Designing a small binder for a STAS domain-containing protein

This site on a STAS domain-containing protein mixes exposed leucines and valines with charged side chains. The chemical problem is to cover the oily surface while leaving nearby polar groups with partners or access to water. Every structure and outcome here is computed, and none is measured.

Target sequence: MSSGRWGSHPHVTIRRLVLPGPGPAGHDTARLCARLARLYEDGATAVECDAGAVTAPGLAAVEALARLRLAAGGRPFRVIGAGPALRALLDLVGLVELLGEPEEREPPGGVEEGVEPDDLPV

Starting binder, an 88-residue helical miniprotein: MSEESLLSLFEAKFIIAREEGGEVRPRGAGAAAKLIYAFAQAESPEEKREIYEEITRGVRRYIERNNVDESVRRAFLSALDELRELIQ

Co-folded model of the target and the binder:
Amino acid sequence: MSSGRWGSHPHVTIRRLVLPGPGPAGHDTARLCARLARLYEDGATAVECDAGAVTAPGLAAVEALARLRLAAGGRPFRVIGAGPALRALLDLVGLVELLGEPEEREPPGGVEEGVEPDDLPV
Amino acid sequence: MSEESLLSLFEAKFIIAREEGGEVRPRGAGAAAKLIYAFAQAESPEEKREIYEEITRGVRRYIERNNVDESVRRAFLSALDELRELIQ
């Protein structure tokens, strides 16, 4: 086998899971979740989900992220490199928390710009 | 994307909120999220279409008011197409 899978992982290990560009489709989700599980099994203590290639997402991409977040099961998981299109979709459906970041953006608002008492001061 | 997949996104919102020590509702961020949730729950094509048209009006208004860049505009239009495909 390639290396010490059986052995210990001596240090904190951050691994990356790269999302396919221009955006994951519905059929990508199972493969991505399996890869995520493998990263944790191989000793990753945290996973960074790299969304830098996600330049033309649809709701399928949001679904893939939601399922990845759930598959992490509370283990450290963070989205990096999310561009404006993905962020806007997350705001539209009310799932910006999938990024694992403090909220800093107004909702895209599809219907209205305004204060949402539950999420943002503005 | 299926109707059931759409509803499961909102269930994920509750699960994630519990893991982070807070409570986040499926309709937490804004009116658009509430409308999309209502769209997913609607049982008839006529009801779905009515809600879809309201979502569409809101998205168009947002795009016009905010001069969104092309990538955001395309993502919103893609999402609207995906919702429209669920209207049987």
């Amino acid at each position: 086998m390639s290396s010490g899978r059986w052995g210990s992982h001596p240090h904190v290990t951050i691994r990356r899971l790269v999302l396919p560009g221009p955006g994951p489709a519905g059929h990508d989700t199972a493969r991505l979740c399996a890869r995520l599980a493998r990263l944790y099994e191989d000793g990753a203590t945290a996973v960074e989900c790299d969304a830098g290639a996600v330049t033309a997402p649809g709701l399928a991409a949001v679904e893939a992220l939601a399922r990845l977040r759930l598959a992490a099961g509370g283990r450290p998981f963070r989205v990096i490199g999310a561009g404006p299109a993905l962020r806007a979709l997350l705001d539209l459906v009310g799932l910006v928390e999938l990024l694992g970041e403090p909220e800093e953006r107004e909702p895209p608002g599809g219907v209205e710009e305004g204060v949402e008492p539950d999420d943002l001061p503005v | 994307m299926s109707e059931e997949s759409l509803l499961s996104l909102f269930e994920a919102k509750f699960i994630i909120a519990r893991e982070e020590g807070g409570e986040v509702r499926p309709r937490g961020a804004g009116a658009a999220a509430k409308l999309i949730y209502a769209f997913a729950q609607a049982e008839s094509p006529e009801e779905k279409r009515e809600i879809y048209e309201e979502i569409t009006r809101g998205v168009r208004r947002y795009i016009e008011r905010n001069n969104v860049d092309e990538s955001v505009r395309r993502a919103f239009l893609s999402a609207l197409d995906e919702l429209r495909e669920l209207i049987q």

All mutations are in the binder. Each candidate is made from and compared with the current lead, initially the starting binder.

1. Does Lys13 to Arg leave binding unchanged? Prediction: No, binding falls sharply. Lys13, in helix 1, lies against target Gly94 and Leu95, hydrogen-bonds to the Gly94 backbone and forms a salt bridge with Glu97. Arginine keeps the charge, but its broader tip may fit poorly. The complex cannot be modelled reliably, so the cause is uncertain.

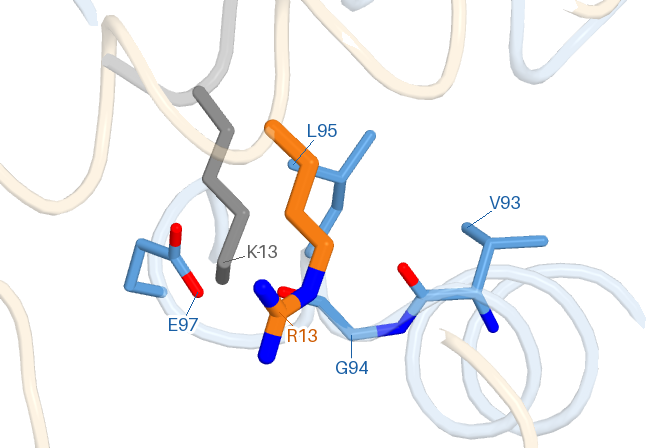
Lys13 to Arg near target Gly94, Leu95 and Glu97, with the old side chain gray, the new one orange and target residues blue. Each close-up shows one of several predicted models, with close polar atoms joined by dashes; only those that persist from model to model count as bonds in the text.

2. Does the variant with Glu20 to Met and Glu54 to Gln hold the target more tightly? Prediction: Seemingly not; its grip stays similar. In helix 1, Met20 trades a salt bridge with target Arg69 for packing against it. Position 54, in helix 3, makes no lasting contact either way. The binder shifts, adding contacts with target Val96, Glu97 and Pro121 that may offset the lost bridge.

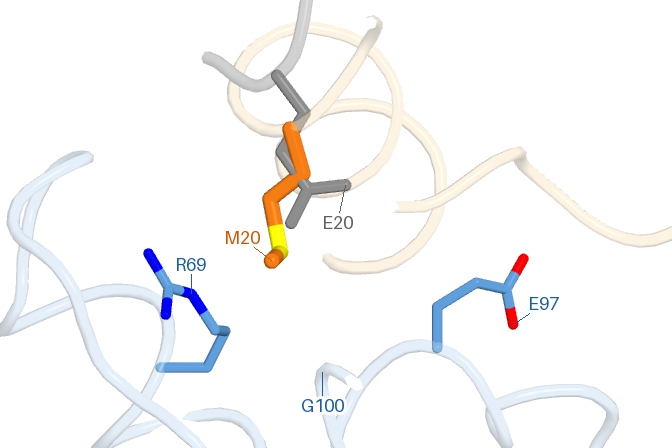
Glu20 to Met near target Arg69 and Glu97.

3. Is Ser8 to Ile likely to hurt the interaction? Prediction: No, it probably stays the same. Ser8, in helix 1, has no steady partner. Isoleucine reaches target Arg67 as the binder shifts, apparently too little gain to matter here.

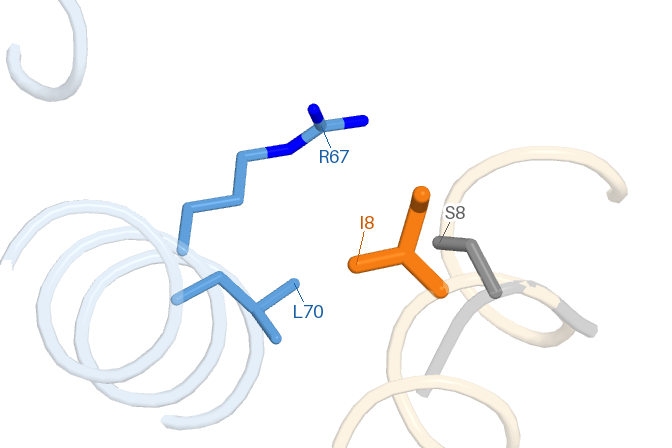
Ser8 to Ile near target Arg67 and Leu70.

4. Does Leu9 to Tyr leave binding unchanged? Prediction: No, binding goes down. Both side chains reach from helix 1 to target Val62, Glu63 and Leu95, although the binder moves. The contacts alone do not explain the loss; tyrosine's hydroxyl may be unwelcome in this largely oily patch.

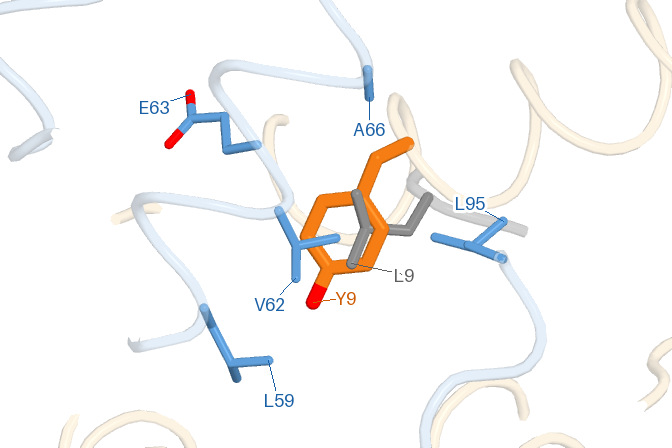
Leu9 to Tyr near target Val62, Glu63 and Leu95.

5. Do Leu9 to Phe and Arg61 to Met tighten the binder's hold? Prediction: Seemingly not; it stays similar. In a shifted pose, Phe9 keeps leucine's partners and adds target Leu59 and Val93. Position 61, in helix 3, stays off the interface. A ring thus seems tolerable at position 9, casting further suspicion on tyrosine's hydroxyl.

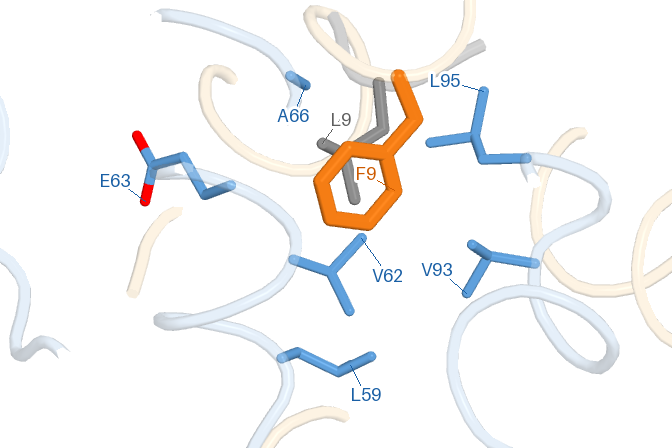
Leu9 to Phe near target Leu59, Val62, Val93 and Leu95.

6. Are Ile15 to Glu and Phe76 to Tyr likely to hurt the interaction? Prediction: No, they should help. In helix 1, Glu15 rests on target Leu70 as isoleucine does. In helix 4, Tyr76 keeps target Ala88 and Leu92 and adds Val122. The binder shifts, bringing its Ala12 onto target Ala66 and its Ile16 off target Leu98. Both new side chains may suit partly exposed positions by pairing nonpolar contact with a polar tip, but neither can be credited alone. This becomes the current lead.

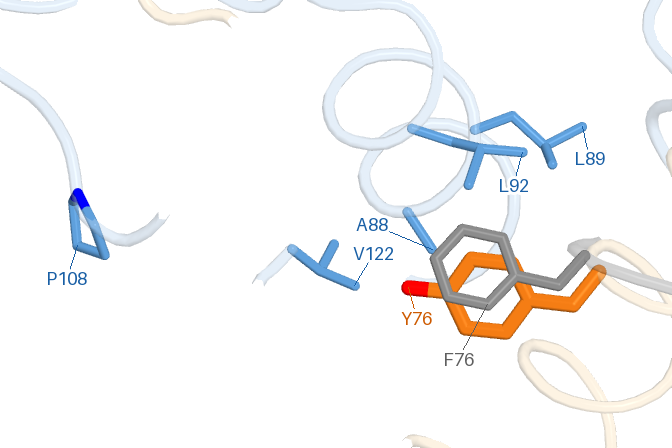
Phe76 to Tyr near target Ala88, Leu92 and Val122.

7. Do Leu35 to Phe and Ala79 to His leave binding unchanged? Prediction: No, binding drops steeply. Position 35, in helix 2, has no steady partner before or after. Ala79, in helix 4, sits against target Leu59, whereas histidine meets Leu89 and Leu92. The binder shifts, and its Val72 and Ala75 lose contact with target Ala88 and Leu89, respectively. The larger, polar ring may dislodge helix 4, though it is not tested alone.

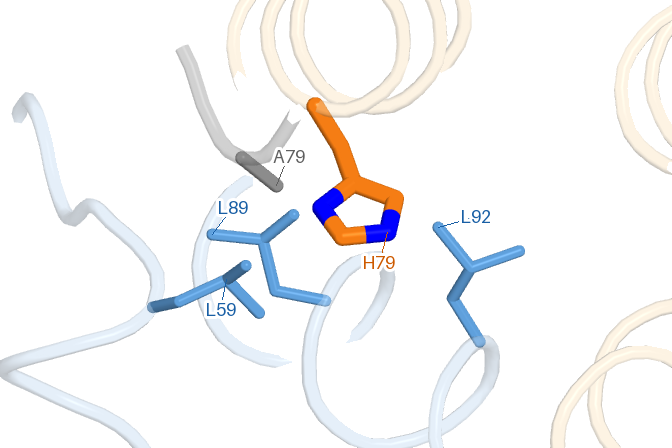
Ala79 to His near target Leu59, Leu89 and Leu92.

8. Does the Asp69 to Lys variant hold on more tightly? Prediction: Seemingly not; its grip is much the same. This loop aspartate only grazes target Pro84, while the longer lysine lies against it. Binder Tyr62 also gains target Pro121, but these contacts seem too peripheral to matter.

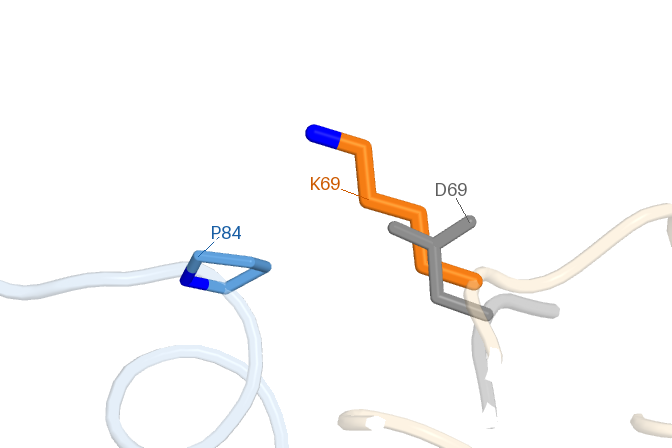
Asp69 to Lys near target Pro84.

9. Is Glu54 to Ile likely to weaken the interaction? Prediction: No, it probably stays the same. Neither side chain makes lasting contact from helix 3, so the added hydrophobic surface presumably has nothing to cover.

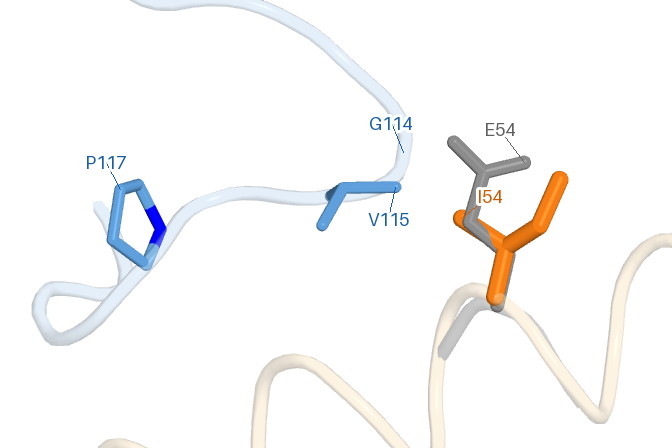
Glu54 to Ile, shown with target Gly114, Val115 and Pro117.

10. Do Lys13 to Ser and Asp69 to Ser leave binding unchanged? Prediction: Yes, essentially unchanged. Ser13 keeps target Leu95 but loses Gly94, and Ser69 gives up a faint contact with target Pro84. Lysine appears dispensable, so arginine's trouble at position 13 may be one of shape or bulk.

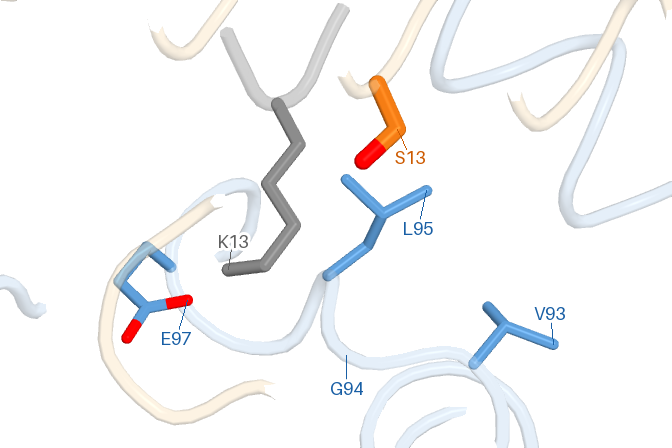
Lys13 to Ser near target Gly94, Leu95 and Glu97.

11. Do Leu35 to Phe and Tyr62 to Leu strengthen the grip? Prediction: Seemingly not; it stays similar. Phe35 again finds no partner. In helix 3, Tyr62 rests on target Val122, whereas leucine just brushes Leu92 in a shifted pose. Since Phe35 is tolerated here, His79 is the likelier cause of the loss in candidate 7.

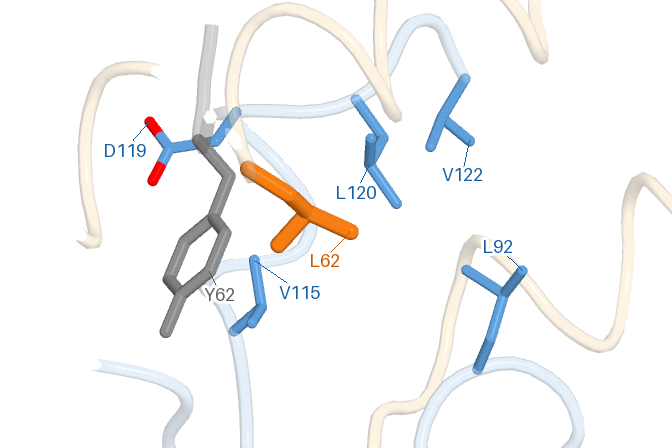
Tyr62 to Leu near target Leu92 and Val122.

12. Is Ser8 to Ile likely to hurt the interaction in the current lead? Prediction: No, it should help. Serine only skims target Glu63 and Arg67, while isoleucine packs against both Arg67 and Leu70. Binder Ile16 also regains target Leu98. In candidate 3, isoleucine reaches only Arg67, so the pose adopted with Glu15 and Tyr76 may be what lets it cover the oily Leu70. This becomes the current lead.

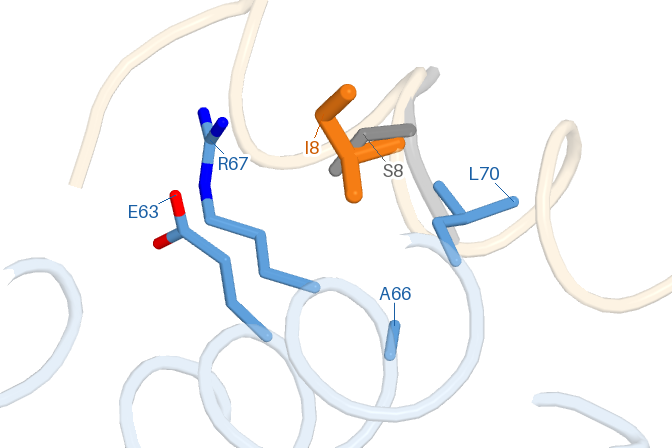
Ser8 to Ile near target Glu63, Arg67 and Leu70.

13. Do Leu6 to Ala and Ala32 to Lys leave binding unchanged? Prediction: No, binding goes down. In helix 1, Ala6 loses leucine's light touch on target Leu59. In helix 2, Ala32 grazes target Leu92, Leu120 and Pro121, whereas lysine lies against Leu120 and forms a salt bridge with Asp91. The binder shifts, costing Ala33 its backbone hydrogen bond to target Leu92 and its packing on Val93, while binder Ile8 leaves target Leu70. These losses may outweigh the new contacts, though neither mutation is tested alone.

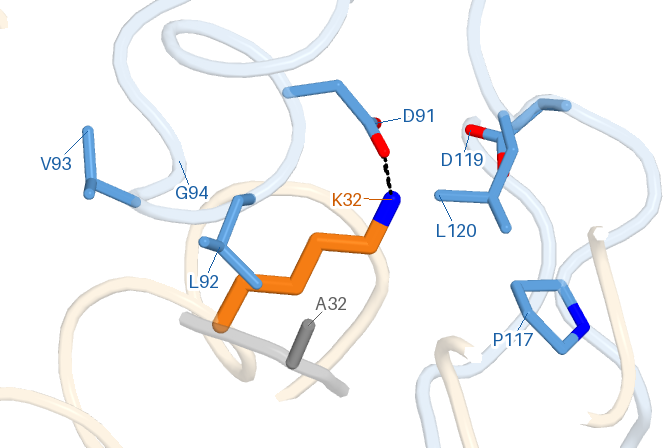
Ala32 to Lys near target Asp91, Leu92 and Leu120, with the old binder laid onto the new pose.

14. Does the variant with Leu9 to Met and Arg27 to Pro hold on more tightly? Prediction: Seemingly not; its grip stays similar. Met9 keeps target Val62 and Glu63 but exchanges Val93 and Leu95 for Leu59 and Ala66. In a loop, Pro27 touches target Glu97, where arginine has no steady contact.

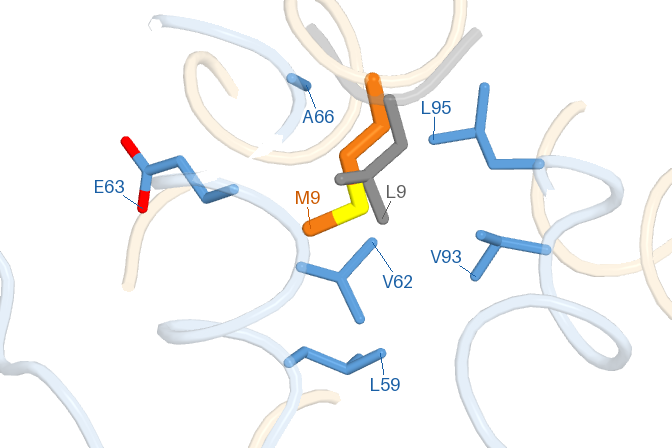
Leu9 to Met near target Leu59, Val62, Ala66 and Leu95.

15. Is Leu9 to Met alone likely to hurt the interaction? Prediction: No, it probably stays the same. The binder shifts, and methionine makes the same exchange of nonpolar partners, apparently an even trade. This suggests that Pro27 contributes little in candidate 14.

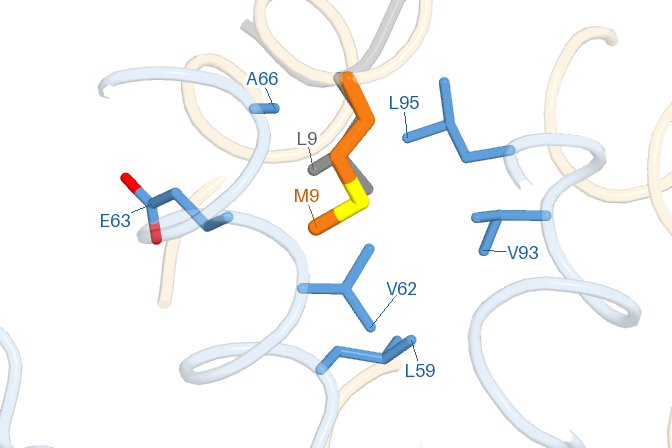
Leu9 to Met near target Leu59, Ala66, Val93 and Leu95.

16. Do Ala12 to Ser and Tyr76 to Arg leave binding unchanged? Prediction: No, binding weakens. In helix 1, Ser12 keeps target Ala66 and Leu70 but brings a hydroxyl to their nonpolar surface. Arg76 keeps target Leu92 and forms a salt bridge with Asp91, but gives up tyrosine's contacts with Ala88 and Leu89. Binder Glu82 also loses its hydrogen bond to the target Ala60 backbone. Either mutation could be responsible.

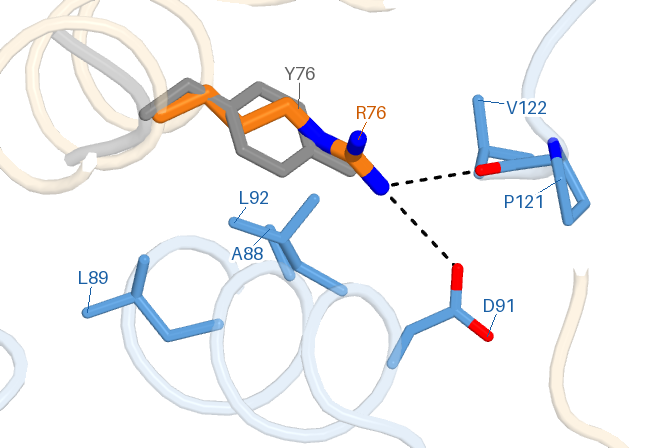
Tyr76 to Arg near target Ala88, Leu89, Asp91 and Leu92.

17. Do Ala29 to Pro and Ala31 to Pro tighten the hold? Prediction: Seemingly not; it stays similar. Loop position 29 loses a faint contact with target Val122. In helix 2, Pro31 still touches target Pro121 but loses Leu120 and the backbone hydrogen bond to Pro121; proline has no amide hydrogen to donate. These contacts with the target's tail appear expendable.

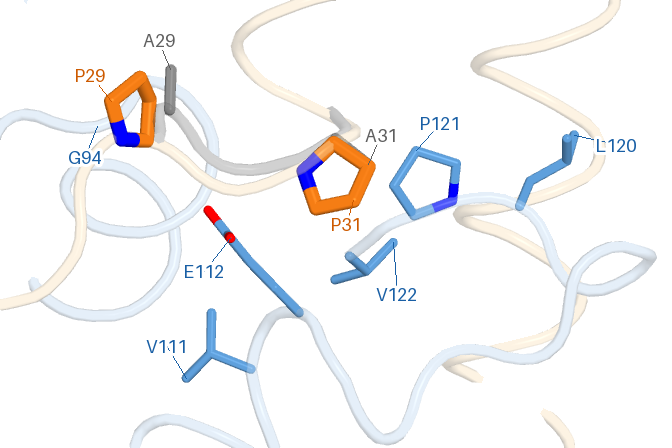
Ala29 to Pro and Ala31 to Pro near target Leu120, Pro121 and Val122.

The best design is candidate 12, carrying Ser8 to Ile, Ile15 to Glu and Phe76 to Tyr. Its interface is modelled confidently, and it is predicted to bind better than the starting binder.

Final sequence: MSEESLLILFEAKFEIAREEGGEVRPRGAGAAAKLIYAFAQAESPEEKREIYEEITRGVRRYIERNNVDESVRRAYLSALDELRELIQ

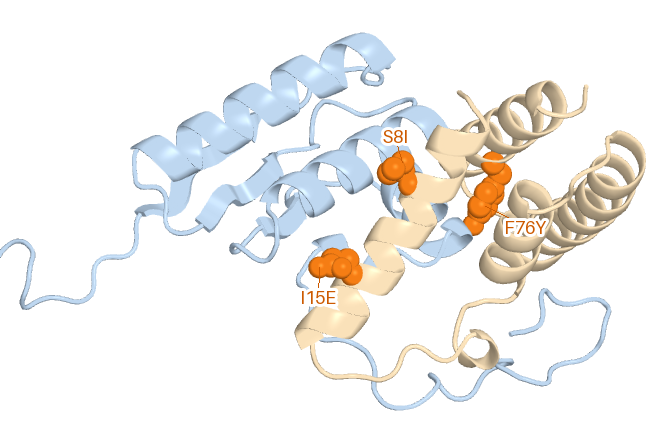
The final complex, with the target pale blue, the binder pale orange and side chains that differ from the start as orange spheres.

For this target, the predictions favor close nonpolar packing by binder helices 1 and 4. Helix 1 does best with isoleucine at position 8, alongside Glu15, against target Leu70. Position 9 takes leucine, methionine or phenylalanine against target Val62. In helix 4, the favored arrangement has an aromatic ring at position 76 over target Ala88, Leu89 and Leu92, and a small alanine at 79 against target Leu59.

Polar contacts accompany this core: binder Ser5 with target Glu63, binder Glu19 with target Arg69, binder Ala33 with the target Leu92 backbone, and binder Glu82 with the backbone of target Leu59 and Ala60.

The predictions argue against Arg13 and Tyr9 and, less directly, His79. They also disfavor Ala6 with Lys32 and Ser12 with Arg76, pairs that gain a salt bridge to target Asp91 while losing established contacts. The mutations tried at binder positions 54, 61 and 69 offer no predicted advantage.